A binder to this site on the phosphocarrier protein HPr from Chlamydiia had to cover exposed hydrocarbon while accommodating the charged groups around it. Burying nonpolar side chains releases ordered water, but burying a charge without a partner is costly. All structures and binding outcomes described here were computed, not measured.

Target sequence: MKENSNQKKTCPSQARAYFVVQNDRGIHTRPATEIVRLASQFKCDLRLNYRKIEVNARSILGILMLEAGKGARILVKAKGDDAEEAILAMKKLASEQFHIKY

Starting binder sequence: DKELRKLVREARKNIGNDKKFAKAAEKFIKLFLKILAKYNEKNDFKRRILIGHTEDIKDYLKDKKKAKRLLRVMEEAIKNPD

Structure prediction before any mutation:
């Protein structure tokens, strides 16, 4: 049995959290573009899960395939050194309705 | 968008033929993302990032249910691009 007492990269860096889609039209093309833009700022592997579909947060088509409407609870999964920062940024972006004014 | 509608009709026509559906859908997605990238160039958003992340669609084309979902997504994208 091997124990890792160091804070090196050998420890899995994973984070996950939910956000709720507040946009009246759900995750349509503009919110999907904002998600990709945000994901491109981070290095971690970012996935979005809704019901039975999990998609790459860097794939605008994948994000649209979620077909997430207003009120949808989206699970964000992040794996990598900046995973926690990416999760927090995604939740903040969602709380701001992906910078979309209706 | 005339061309986009053409591609959606072609995809719908071939929903039962995986190869033909995939070709029509791929053409639609490439054209759609090219158009979308043009609208986002003013915001310093990299066109390559949008286009380069379409490789995951192959997984969506393996399953008839996912293919039907892709078709629905394509139709919605045309109706209300923004």
């Amino acid at each position: 049995m091997k124990e890792n007492s160091n804070q090196k990269k050998t420890c899995p860096s994973q984070a996950r959290a939910y956000f709720v889609v507040q946009n009246d039209r759900g995750i349509h093309t503009r919110p999907a573009t904002e998600i990709v833009r945000l994901a491109s700022q981070f290095k971690c592997d970012l996935r979005l899960n809704y019901r039975k579909i999990e998609v790459n947060a860097r794939s605008i088509l994948g994000i649209l395939m979620l077909e997430a409407g207003k009120g949808a609870r989206i699970l964000v999964k992040a794996k990598g050194d900046d995973a926690e920062e990416a999760i927090l940024a995604m939740k903040k972006l969602a709380s701001e309705q992906f910078h979309i004014k209706y | 968008d005339k061309e986009l509608r053409k591609l959606v009709r072609e995809a719908r026509k071939n929903i039962g033929n995986d190869k033909k559906f995939a070709k029509a859908a791929e053409k639609f997605i490439k054209l759609f993302l090219k158009i979308l990238a043009k609208y986002n160039e003013k915001n310093d958003f990299k066109r390559r990032i949008l286009i380069g992340h379409t490789e995951d669609i192959k997984d969506y084309l393996k399953d008839k249910k996912k293919a039907k979902r892709l078709l629905r997504v394509m139709e919605e994208a045309i109706k209300n691009p923004d």

The target presented helical I60, L61, L64 and M65 and a second helical stretch bearing T29, T33, V36, R37 and S40, with R25, R58 and E67 in loops. Each design was made from the running best and compared with it.

## Design 1: Y60W

Y60W seemed, in the model, to enhance affinity. The tyrosine in binder helix 4 had rested against target G62 and M65, and tryptophan kept the same partners. Glycine leaves room for a ring to approach the backbone, so the broader indole may have covered this surface more fully. W60 was carried forward.

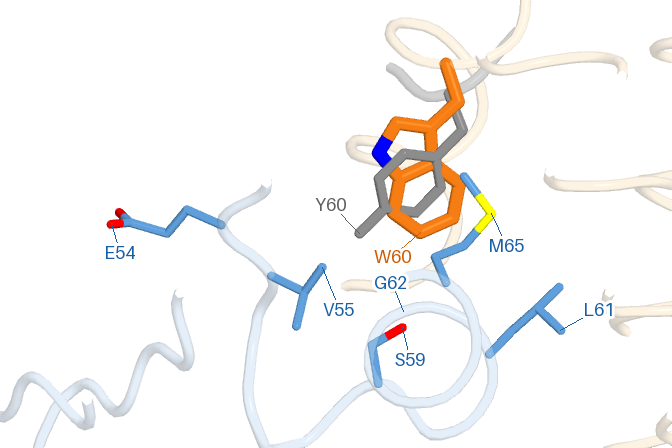
Y60W near target L61, G62 and M65, with the old side chain gray, the new one orange and target residues blue. Throughout, dashed lines are the polar contacts of just the one model drawn; the text counts only contacts that most of the models share.

## Design 2: Y39N+N43D

Y39N+N43D was expected to improve binding. Position 39, in binder helix 2, had no lasting target contact before or after. In helix 3, the previously unengaged position 43 gained a salt bridge to target R37. That charge pair was a plausible cause, although the mutations were not tested separately. Both were kept.

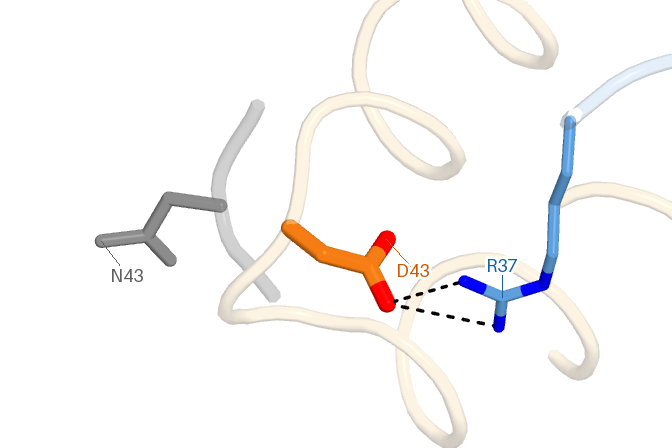
N43D beside target R37, with the old binder laid onto the new pose.

## Design 3: L36A

L36A, when placed in the running best, shifted predicted binding sharply for the worse. This helix 2 leucine had only grazed target T29 and I60; alanine still brushed I60, which binder F32 now also met. Such small changes did not explain the penalty, and the leucine may have supported the binder's own fold. L36 stayed.

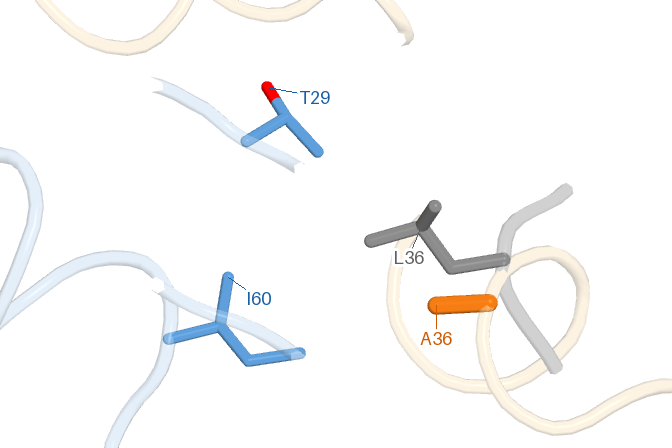
L36A with target T29 and I60.

## Design 4: R48K

One would have expected the R48K variant to bind more weakly than the running best. Arginine in binder helix 3 had lain against target S40, whereas lysine only skimmed S40 and R58. Since the charge was unchanged, the reach or flat face of the guanidinium group probably mattered. Arginine was retained.

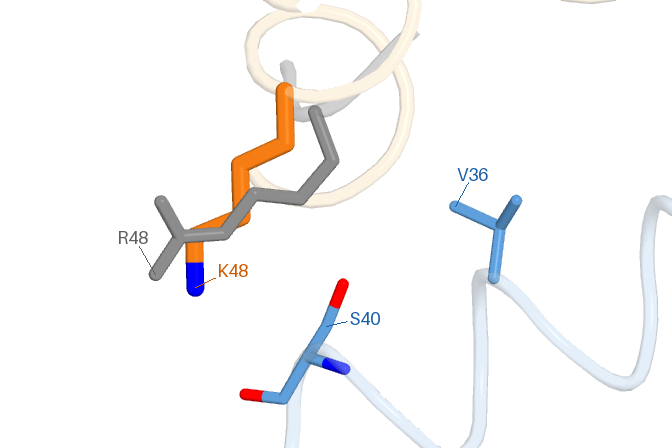
R48K with target V36 and S40.

## Design 5: V73Y

Once V73Y was made, the modelled interaction was severely undermined. Valine in binder helix 5 had nestled against target L64 and M65, and with tyrosine the binder could no longer be placed reliably. The ring was presumably too large for this space, and the mutation was dropped.

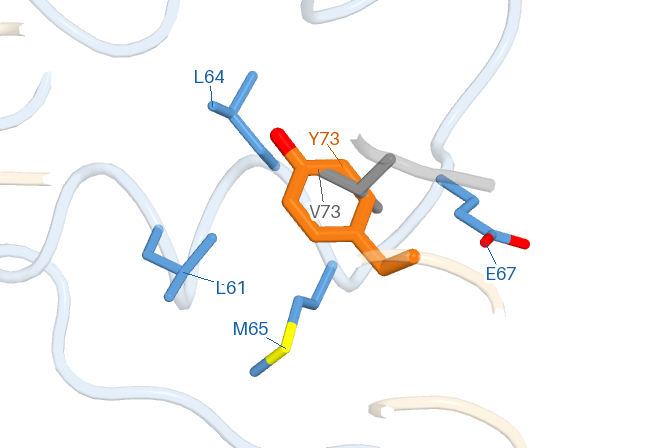
V73Y with target L61, L64, M65 and E67.

## Design 6: D43S

With D43S, the complex was predicted to form far less readily. Serine lost the salt bridge to target R37 and found no lasting replacement, and a new hydrogen bond from binder R48 to the backbone of target S40 did not compensate. Because N39 was still present, this suggested that the carboxylate mattered in its own right. D43 remained.

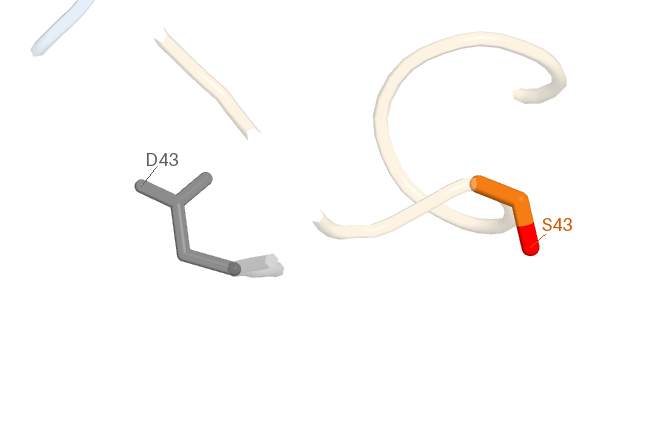
D43S, with the old binder laid onto the new pose and no target residue close enough to draw.

## Design 7: V73E

V73E seemed to diminish computed affinity greatly. As with tyrosine, no dependable bound arrangement emerged. Glutamate would have brought a charge against target L64 and M65, close to the like charge of E67. Both substitutions suggested a need for a compact nonpolar side chain, and V73 was kept.

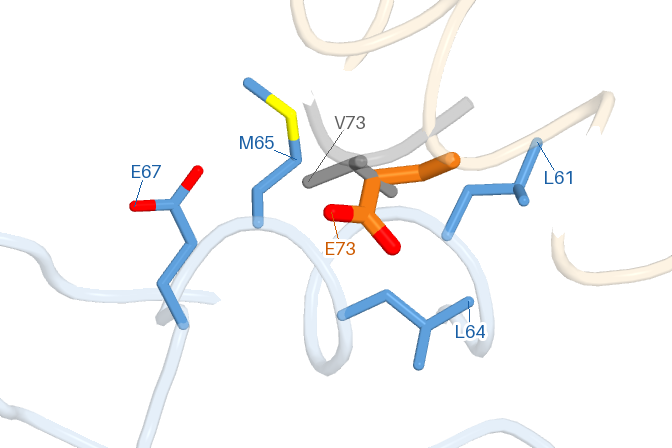
V73E with target L61, L64, M65 and E67.

## Design 8: F45W

F45W was expected to weaken binding. Phenylalanine in binder helix 3 had leaned on target V36 and R37; tryptophan kept R37 but exchanged V36 for T33. The larger ring may have been displaced from a nonpolar partner toward a more polar one. F45 stayed.

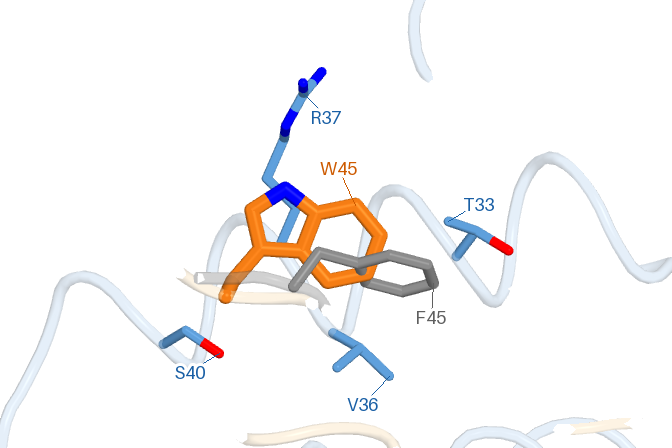
F45W with target T33, V36, R37 and S40.

## Design 9: L70M

Placed in the running best, L70M shifted predicted binding unfavorably. Leucine in binder helix 5 had spanned target L61 and M65, while methionine met only M65. The branched side chain apparently filled this space better than a slender, flexible one, and it was retained.

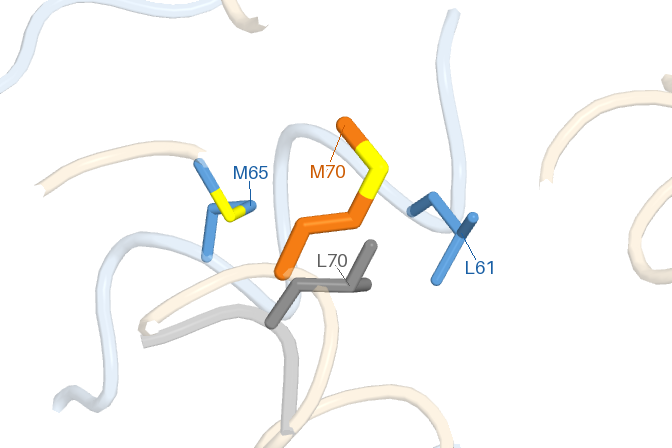
L70M with target L61 and M65.

## Design 10: R72H+D82G

One would have expected the R72H+D82G variant to bind far more weakly. Binder R72, in helix 5, had formed a salt bridge with target E67. The terminal D82 had hydrogen-bonded to target H28 and the backbone of R30, while resting against T29 and R30. Histidine is shorter than arginine and mostly neutral, and glycine has no side chain. The altered binder had no trustworthy placement, but the loss could not be assigned to either mutation. Neither was kept.

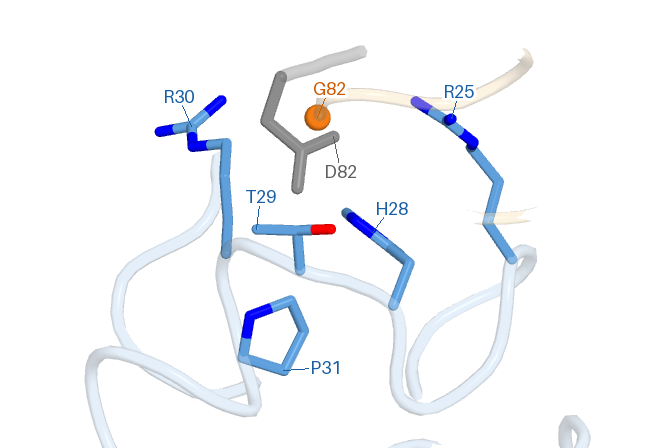
D82G with target R25, H28, T29, R30 and P31.

## Design 11: R69N

Once R69N was made, the predicted interaction was badly undermined. This helix 5 arginine had lain along target I53, M65 and E67, hydrogen-bonded to the M65 backbone and formed a salt bridge with E67. With asparagine, the bound position became uncertain. A short, neutral amide probably could supply neither the reach nor the charge, and R69 remained.

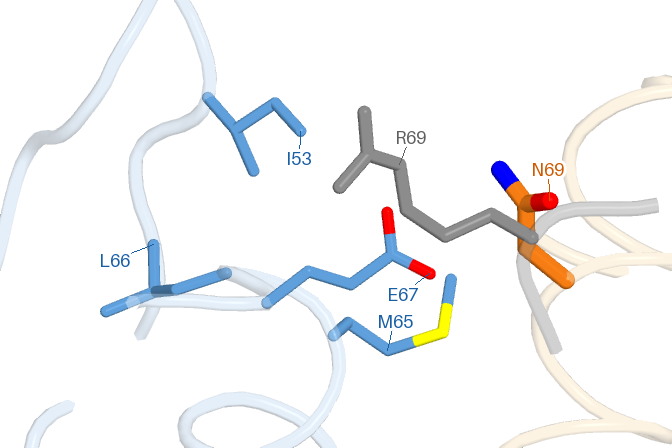
R69N with target I53, M65, L66 and E67.

## Design 12: G52P

With G52P, the complex was predicted to form more readily. Neither residue at this binder loop position made lasting contact with the target, but binder I49 now settled against target S40, and binder I57 against target L61. Proline restricts the backbone and may have held these neighbors in place. P52 was carried forward.

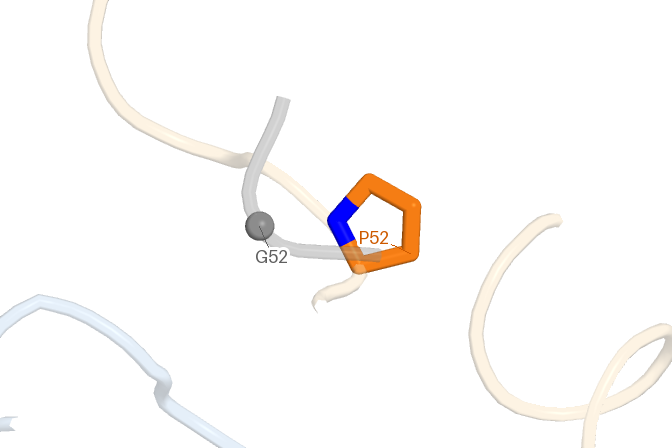
G52P, with no target residue close enough to draw.

## Design 13: D1S

D1S seemed to enhance modelled affinity. The binder's first residue had no persistent target partner in either form, although binder L33 gained contact with target I60. The contacts offered no clear link between the mutation and that change. S1 joined the running best.

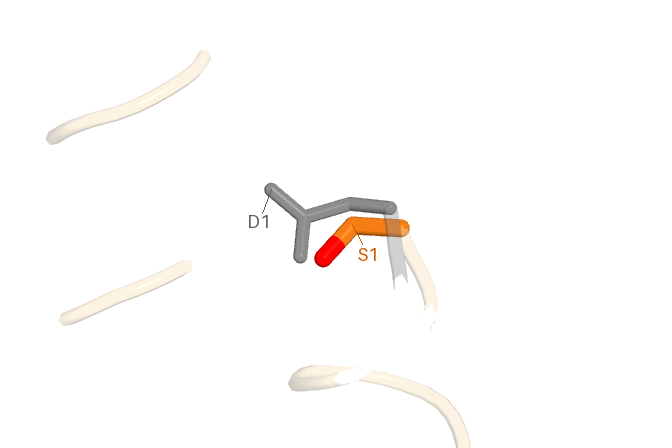
D1S, with no target residue near enough to be shown.

## Design 14: L50A

L50A was expected to weaken binding. This binder loop leucine had covered target V36, which alanine no longer engaged. Binder L33 and I57 lost target I60 and L61, respectively, and binder H53 lost its hydrogen bond to the target R58 backbone. New contacts, from binder F32 to target L61 and L64 and from binder N40 to target R37, did not make up the difference. L50 probably helped seat the surrounding interface, and it stayed.

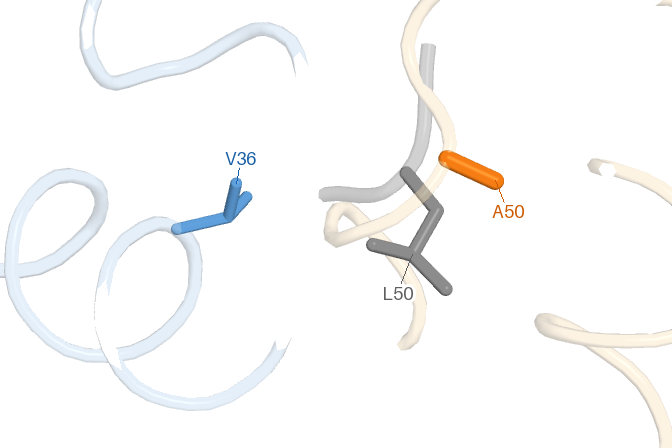
L50A with target V36.

## Design 15: W60Y

W60Y, placed in the running best, moved predicted binding in an unfavorable direction. Tryptophan by now covered target L61, G62 and M65, and the restored tyrosine missed G62. The contacts of binder L33 and I57 also lapsed, though binder F32 reached target L64. This agreed with Design 1 in suggesting that the broader ring fitted better. W60 was retained.

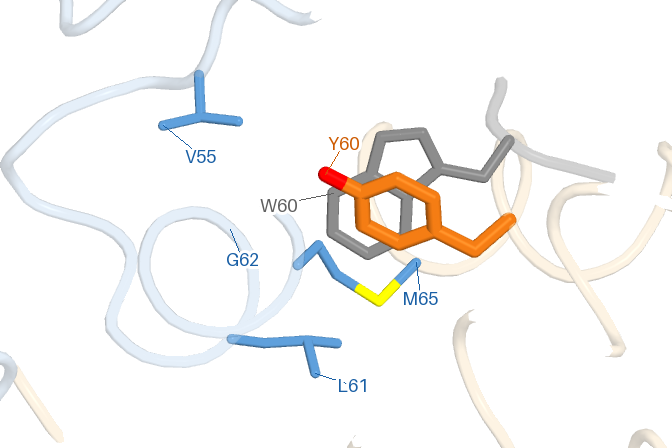
W60Y with target V55, L61, G62 and M65.

## Design 16: K13A

One would have expected the K13A variant to bind less tightly. Neither side chain in binder helix 1 engaged the target consistently, yet binder I57 lost contact with target L61. The effect was presumably indirect, by a route the contacts did not reveal. K13 was kept.

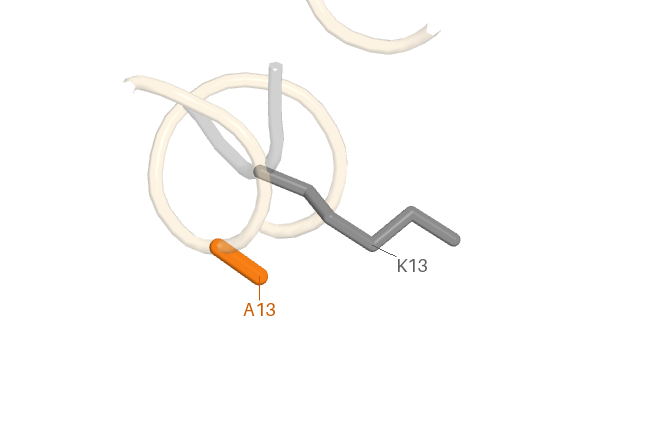
K13A, with no target residue close enough to draw.

## Design 17: K46L

Once K46L was made, the computed interaction was strongly undermined. Lysine and leucine in binder helix 3 both merely brushed target T33. Elsewhere, binder L33 left target I60, and binder H53 lost its hydrogen bond to the target R58 backbone. The binder may have shifted, but the local contacts did not explain so large a loss. K46 stayed.

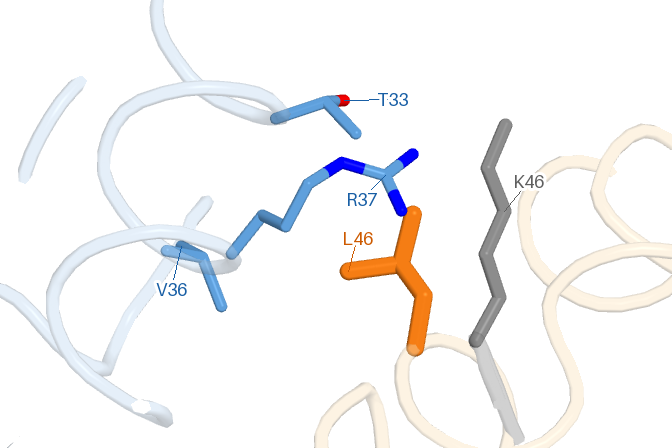
K46L with target T33, V36 and R37.

## What the predictions favored

The best design overall was Design 13, carrying D1S+Y39N+N43D+G52P+Y60W. It was predicted to bind far better than the starting binder, with a confidently modelled interface.

Final binder sequence: SKELRKLVREARKNIGNDKKFAKAAEKFIKLFLKILAKNNEKDDFKRRILIPHTEDIKDWLKDKKKAKRLLRVMEEAIKNPD

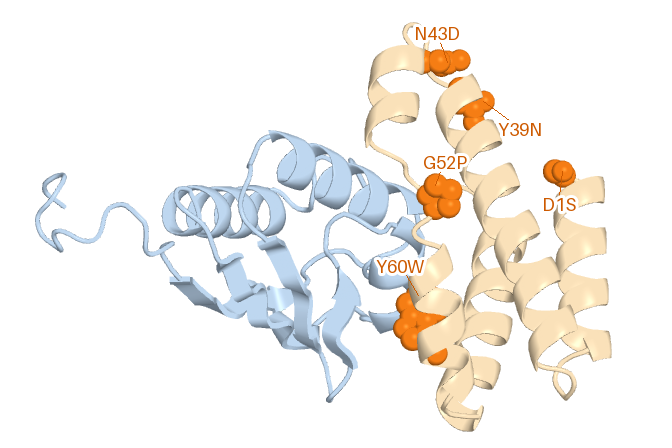
The final complex, with the target pale blue, the binder pale orange and side chains that differ from the start as orange spheres.

The predictions favored closely fitted nonpolar side chains over target L61, G62, L64 and M65: a broad indole at binder position 60, a branched leucine at 70 and a compact valine at 73. Around target V36 and R37, they favored the binder's F45 and L50.

At the polar margin, they favored a long, positive arginine at binder position 69, reaching target E67 and the nearby backbone. Aspartate was preferred at 43, although its bridge to target R37 was not among the final design's contacts. Binder R72 paired with target E67, and binder D82 with the target's R25 to R30 segment, but these were only tested together. Proline at 52 and the original K13, L36, K46 and R48 were also preferred, partly for reasons the contacts left open.

The changes to avoid, on these predictions, were bulk or charge at binder position 73, a larger ring at 45, shorter side chains at 36, 50 or 69, and serine in place of the carboxylate at 43.